# Mutations in an antibody Fv modelled against a Bacteroidota acyl carrier protein

Target, acyl carrier protein from Bacteroidota (residues given without a prefix): MENFKKTFDKLLIDTLGISQEDIKFDVHFTNDLGADSLDLVELTIEFEKVFKITIPDKDVEQLQTIGDVESYLKKQVELCLKY

Starting Fv (heavy chain H: and light chain L:, each numbered sequentially): VH: EVQLLESGGGLVQPGGSLRLSCAASGFTLSGFAMSWVRQAPGKGLEWVSAIDGDGGNTYYADSVKGRFTISRDNSKNTLYLQMNSLRAEDTAVYYCAKARSLLAYWGQGTLVTVSS VL: DIQMTQSPSSLSASVGDRVTITCRASQSINKYLNWYQQKPGKAPKLLIYAADKLLSGVPSRFSGSGSGTDFTLTISSLQPEDFATYYCQQFDEYLVFTFGQGTKVEIK

Here is the predicted structure of the unmutated complex.
Amino acid sequence: MENFKKTFDKLLIDTLGISQEDIKFDVHFTNDLGADSLDLVELTIEFEKVFKITIPDKDVEQLQTIGDVESYLKKQVELCLKY
Amino acid sequence: EVQLLESGGGLVQPGGSLRLSCAASGFTLSGFAMSWVRQAPGKGLEWVSAIDGDGGNTYYADSVKGRFTISRDNSKNTLYLQMNSLRAEDTAVYYCAKARSLLAYWGQGTLVTVSS
Amino acid sequence: DIQMTQSPSSLSASVGDRVTITCRASQSINKYLNWYQQKPGKAPKLLIYAADKLLSGVPSRFSGSGSGTDFTLTISSLQPEDFATYYCQQFDEYLVFTFGQGTKVEIK
């Protein structure tokens, strides 16, 4: 858990080409960061891989901001780690 | 629009050195994970090196470790591959690619020929 | 290192044939495998990502399957523009990739 935020931020930087200062709770992937559909696909895959979770397509549609994804991942990781 | 343009290829003798450049446009390179992939004439693709988005970690194939160095220059929006102690087996077209898992954006490639 | 072994290394087929290319990983890579098409003198082109997901704009005759160590690329009805070399690529490790040796698909 101590590595979650570091890992999360690194994936955003590496996939979206943003700086650490761009990583704010209310920042929108497409509207604020200009992420294209391929960027979002890659980001989703890497989150699933690194955090060892599955993100259903239905849930992906609801994850529009950095904060949405951070909150979602924290919950999913905690659920998976607890058995 | 993402565009990548490799340059710096050419003919070099065994044991020589060469620096490849990959000029990026349509995005700020320094924030992205980037890779070099090569292809010897008539052969398959071989991943060579990668650098993470903040430049803190670099990765190399065993075949080039200790001889090649990947780096970036933020002021020039350019990725580099410094190639030292070149061997005939390093002869290849060298591509740079944007992405950390899906290599969807590739440059045109630059040819490096290592021959006496 | 994770090694990727493709088979066959080459094949000859006619337009309309069903073509199957396999890729085996030296250890489980879950679903973290991509397929690329490459034509002579061109950079590779991503076709399928994460084993079975088709990239937008890629014809539906292409499909991928598999997980763990064994993966398959299928072209259901080969077209003239599909004569190319196909590569699998693992991305299970962080920023360390391995390509298969390639499968050259030639017209019979």

All structures and binding effects described here were inferred by computation rather than observed.

## Round 1: H:D54P and L:Y49E

In the starting design, H:Asp54 of CDR-H2 grazed Lys10 and Asp14, while the framework residue L:Tyr49 rested against Val41 and Ile45. Replacing both ranked worse. The proline reached Ile13, but the glutamate scarcely met Val41 or Ile45. Trading an aromatic ring for a charge beside these hydrophobic residues was a plausible cause, although neither mutation was tested alone.

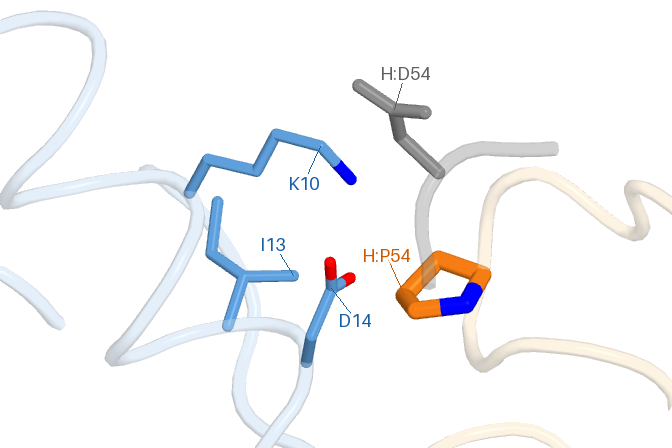
H:D54P with Lys10, Ile13 and Asp14, showing the old side chain in gray, the new one in orange and target residues in blue. In every panel, a dashed line is a polar contact in that particular model; the description keeps to bonds found in a majority of the models.

## Round 2: L:L55I

L:Leu55 in CDR-L2 made only marginal contact with Leu38. Isoleucine was predicted to be harmless but no improvement, and the starting design remained the running best. The isomer was similarly distant from Leu38.

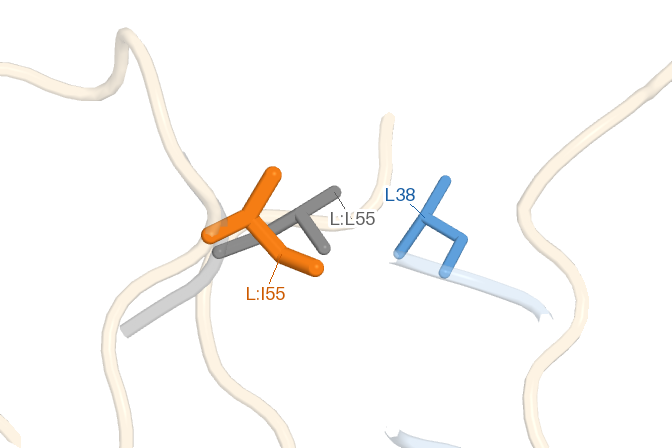
L:L55I beside Leu38.

## Round 3: H:S101I and H:L102A

In CDR-H3, H:Ser101 hydrogen-bonded to Glu42 and Glu46, and H:Leu102 lay against Glu42 and Ile45, with a backbone hydrogen bond to Glu42. The double mutant came out behind in the prediction. Isoleucine contacted Glu42, Ile45 and Glu46 without the serine's hydrogen bonds, and alanine kept no stable contact. Either loss could have been responsible.

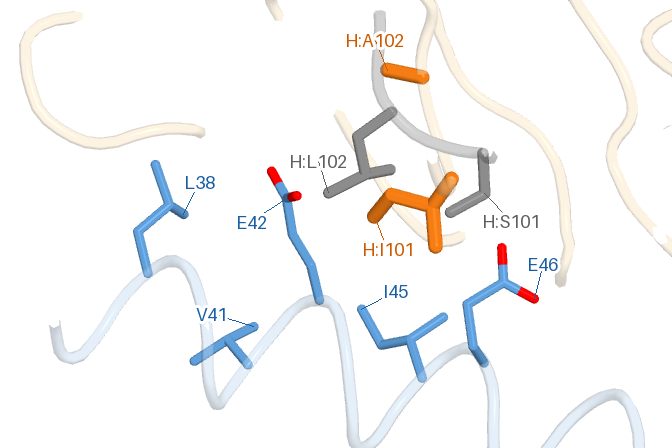
H:S101I and H:L102A with Leu38, Val41, Glu42, Ile45 and Glu46.

## Round 4: H:G31A

H:Gly31 in CDR-H1 skimmed Ile13, Asp14 and Gly17. Alanine left the ranking essentially unchanged and was not kept. Its methyl group met Gly17, apparently too small an addition to matter.

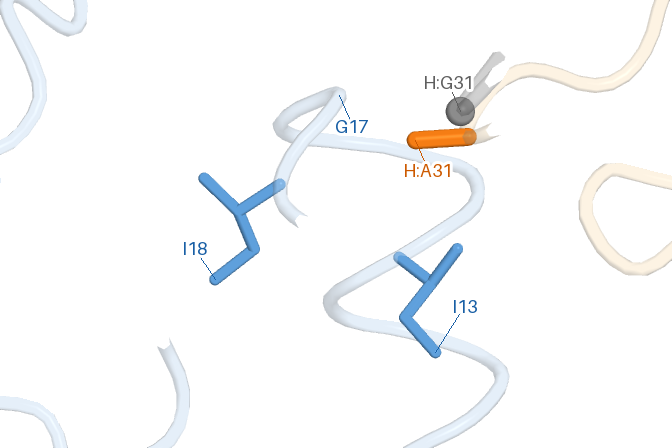
H:G31A with Ile13, Gly17 and Ile18.

## Round 5: H:R100G and H:S101V

H:Arg100 lay against Asp14, Thr15 and Glu46, while H:Ser101 hydrogen-bonded to Glu42 and Glu46. The pair of mutations outperformed the starting design in silico and became the running best.

Glycine made little contact. Valine retained the backbone hydrogen bond to Glu42 and fitted against Glu42, Ile45 and Glu46, while L:Tyr94 gained contacts with Leu11, Asp14 and Glu46. Removing the arginine may have made room for the tyrosine as valine added nonpolar surface, but the two contributions could not be separated.

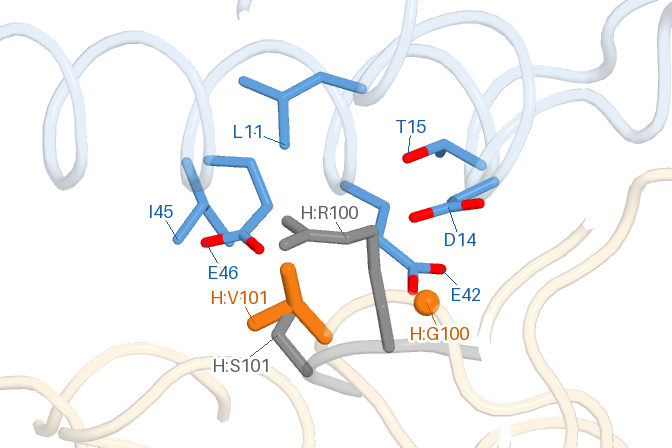
H:R100G and H:S101V with Leu11, Asp14, Thr15, Glu42, Ile45 and Glu46.

## Round 6: H:D52L

H:Asp52 in CDR-H2 formed a salt bridge with Lys10, while also lying near the like charge of Asp14. Leucine was predicted to be very harmful. It found no lasting contact, and neighboring CDR-H1 lost both the backbone hydrogen bond from H:Ala33 to Asp14 and the contacts of H:Phe32 with Thr15 and Gly17. The salt bridge probably anchored this region and outweighed any repulsion.

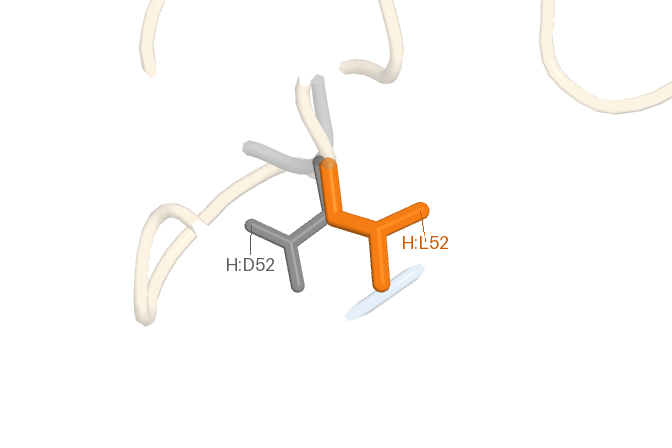
H:D52L, with the old binder overlaid on the new pose and no target residue near enough to draw.

## Round 7: H:F32W

H:Phe32 in CDR-H1 covered Thr15, Leu16 and Gly17. With tryptophan the predicted effect was neutral, and the running best stood. The indole hydrogen-bonded to the Leu16 backbone and retained contact with Leu16 and Gly17 but not Thr15, so gain and loss may have cancelled.

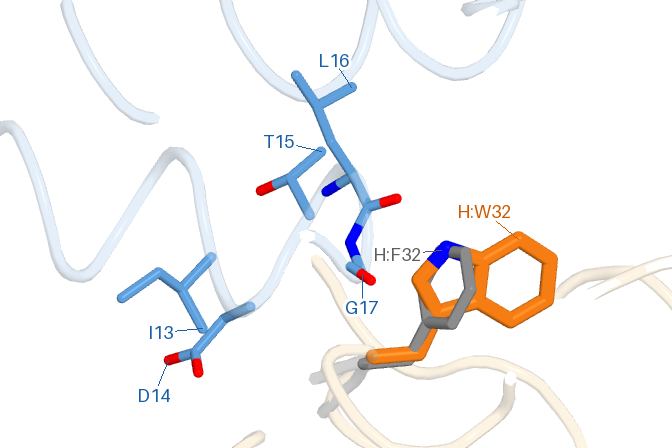
H:F32W with the target stretch from Ile13 to Gly17.

## Round 8: H:G100E

H:Gly100 only brushed Glu42 and Glu46. Glutamate underperformed the running best in silico. It made more contacts, with Asp14, Thr15, Glu42 and Glu46, but brought a negative charge close to Asp14 and Glu46. H:Ala33 and L:Tyr94 also stopped resting against Asp14. Repulsion and crowding probably both contributed.

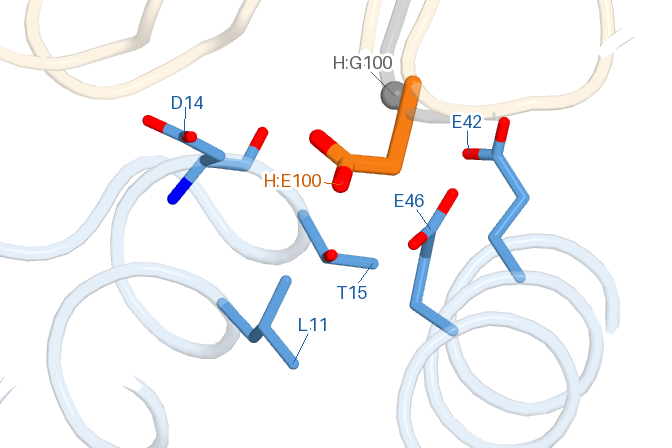
H:G100E with Leu11, Asp14, Thr15, Glu42 and Glu46.

## Round 9: H:V101Y and L:A50F

H:Val101 sat against Glu42, Ile45 and Glu46, whereas L:Ala50 in CDR-L2 hardly reached Ile45. Introducing both aromatic residues ranked far worse. The tyrosine extended to Lys49, and the phenylalanine only grazed Glu48. H:Ala33 lost its hydrogen bond to Asp14, and L:Tyr49 lost Ile45. One or both rings may have been too bulky to let the surrounding residues settle.

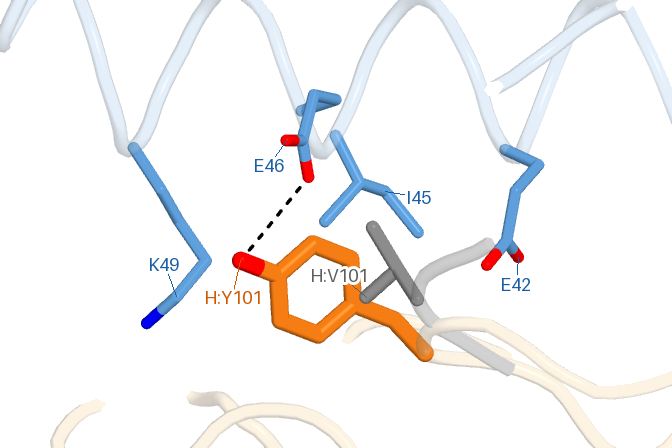
H:V101Y with Glu42, Ile45, Glu46 and Lys49.

## Round 10: H:A104R

H:Ala104 in CDR-H3 had only a faint contact with Leu38. Arginine was predicted to be helpful, and this variant became the running best.

The new side chain formed salt bridges with Asp36, Asp39 and Glu42 and lay along Leu38. H:Lys98 switched its salt bridge from Asp39 to Glu42, and L:Leu55 closed on Leu38. Arginine likely suited the site because its guanidinium group complemented the acidic cluster while its aliphatic stem could cover the leucine.

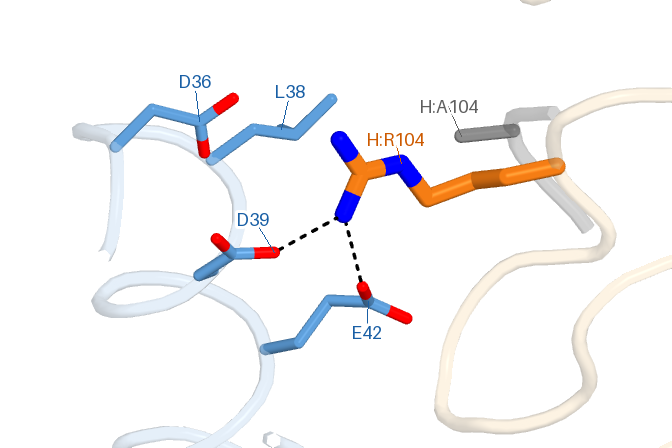
H:A104R with Asp36, Leu38, Asp39 and Glu42.

## Round 11: L:L55Q

L:Leu55 now rested against Leu38. Glutamine came out level in the prediction and was not adopted. The contact became marginal, which suggested that it had contributed little.

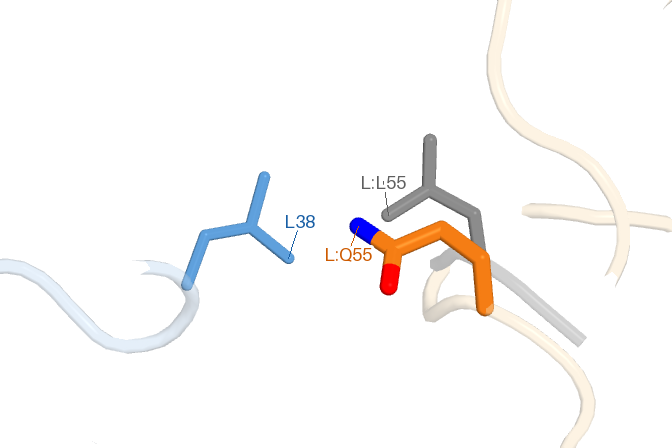
L:L55Q beside Leu38.

## Round 12: H:G31R and H:F32L

H:Gly31 lay loosely near Ile13, Asp14, Gly17 and Ile18, and H:Phe32 covered Thr15 through Gly17. Together the mutations were predicted to be harmless, without displacing the running best. Arginine spread over Ile13, Gly17, Ile18 and Ser19, while leucine kept Leu16 and Gly17 but gave up Thr15. The effects may have been small or may have offset each other.

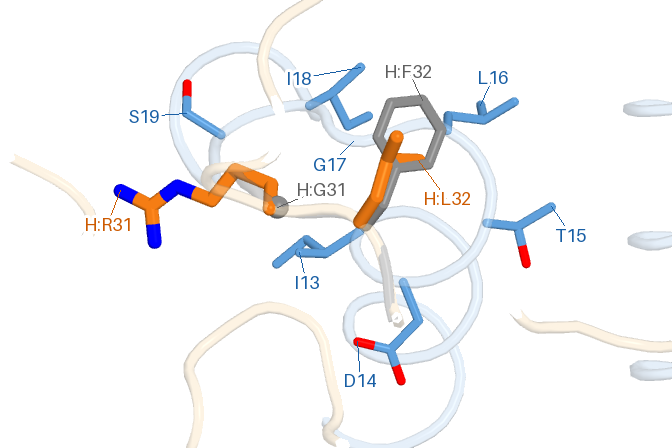
H:G31R and H:F32L with the target stretch from Ile13 to Ser19.

## Round 13: L:Y32H and L:E93I

L:Tyr32 in CDR-L1 leaned against Lys49, which L:Glu93 in CDR-L3 scarcely reached. The double mutant ranked about the same and was set aside. Histidine preserved the Lys49 contact and isoleucine remained peripheral, so a smaller ring seemed sufficient at L:32.

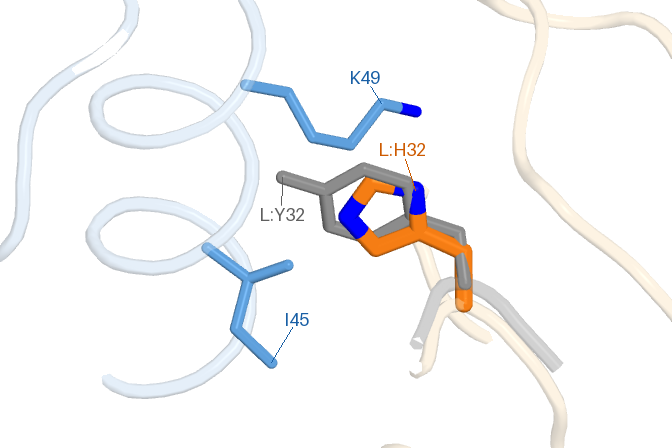
L:Y32H with Ile45 and Lys49.

## Round 14: H:A33P

H:Ala33 in CDR-H1 touched Asp14 and shared a backbone-to-backbone hydrogen bond with it. The predicted effect of proline was strongly negative. Contact with Asp14 persisted, but the hydrogen bond disappeared, and H:Phe32 lost Thr15. Proline has no amide hydrogen to donate and constrains the backbone, which probably explained the penalty.

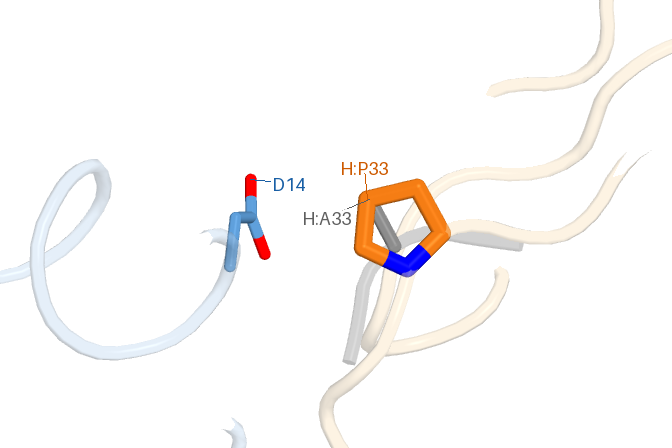
H:A33P beside Asp14.

## Round 15: H:G31I

H:Gly31, still only lightly touching Ile13, Asp14, Gly17 and Ile18, was changed to isoleucine. This came out far behind in the prediction. The side chain met Ile13, Gly17 and Ile18, and these contacts did not explain the result. Size alone was an unlikely cause, since arginine had been tolerated alongside H:F32L.

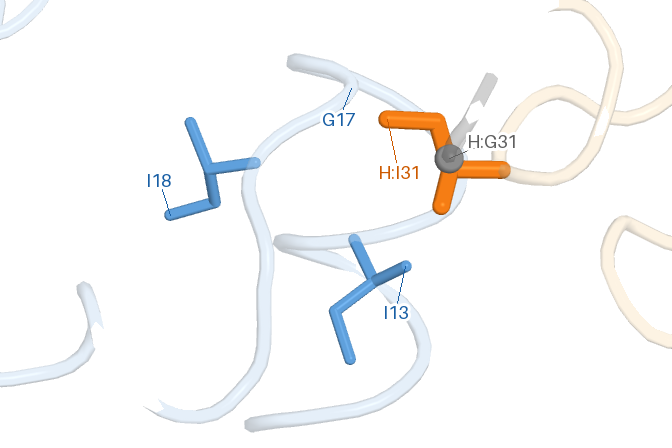
H:G31I with Ile13, Gly17 and Ile18.

## Round 16: L:F91I

L:Phe91 in CDR-L3 lay against Ile45 and hydrogen-bonded to Lys49 through its backbone. Isoleucine was predicted to be harmful. The hydrogen bond survived, but the Ile45 contact was lost, and L:Tyr94 no longer rested against Asp14. The shorter side chain apparently could not cover Ile45 as the ring had.

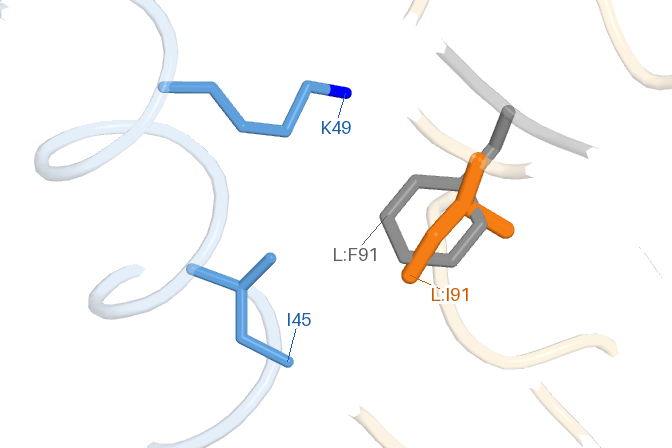
L:F91I with Ile45 and Lys49.

## Round 17: H:G31Y

Tyrosine was next placed at H:Gly31, at the fringe of Ile13, Asp14, Gly17 and Ile18. It underperformed by a wide margin in silico. The pose shifted, with tyrosine meeting Ile18 and Leu33, and H:Phe32 leaving Thr15 through Gly17 for Asp39. Like the branched isoleucine, the rigid ring may have been harder to accommodate than a small alanine or flexible arginine.

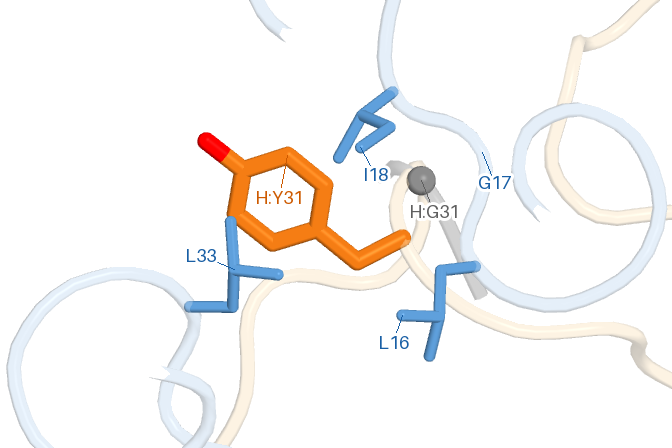
H:G31Y with Leu16, Gly17, Ile18 and Leu33, the old binder overlaid on the new pose.

## The final design

The best design overall was that of round 10, carrying H:R100G, H:S101V and H:A104R. It ranked far better than the starting design, and its interface was predicted with moderate confidence.

Final sequence: VH: EVQLLESGGGLVQPGGSLRLSCAASGFTLSGFAMSWVRQAPGKGLEWVSAIDGDGGNTYYADSVKGRFTISRDNSKNTLYLQMNSLRAEDTAVYYCAKAGVLLRYWGQGTLVTVSS VL: DIQMTQSPSSLSASVGDRVTITCRASQSINKYLNWYQQKPGKAPKLLIYAADKLLSGVPSRFSGSGSGTDFTLTISSLQPEDFATYYCQQFDEYLVFTFGQGTKVEIK

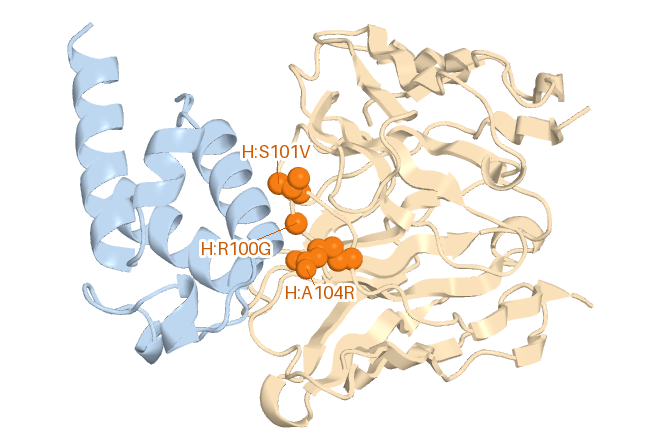
The final complex, with the target in pale blue, the binder in pale orange and side chains differing from the start as orange spheres.

## What the predictions favored against this target

Along the target's acidic face, the predictions favored arginine at H:104, pairing with Asp36, Asp39 and Glu42, with H:Lys98 also engaging Glu42. Positive charge was not needed everywhere, as glycine at H:100 combined with a compact valine at H:101 outranked the original arginine and serine. Nonpolar contact came from H:Leu102 at Leu38 and from the aromatic L:Tyr49 and L:Phe91 at Ile45.

Around Lys10 and Asp14, the models favored an acidic residue at H:52 and a backbone able to hydrogen-bond at H:33, with L:Tyr94 also holding Asp14. H:32, L:32, L:55 and L:93 accepted the substitutions tried, without benefit.

The predictions argued against glutamate at H:100, proline at H:33, isoleucine or tyrosine at H:31, and leucine or isoleucine in place of H:Asp52 or L:Phe91, respectively. On the less certain evidence of paired mutations, they also discouraged large rings at H:101 and L:50, shortening H:Leu102, and a negative charge at L:49.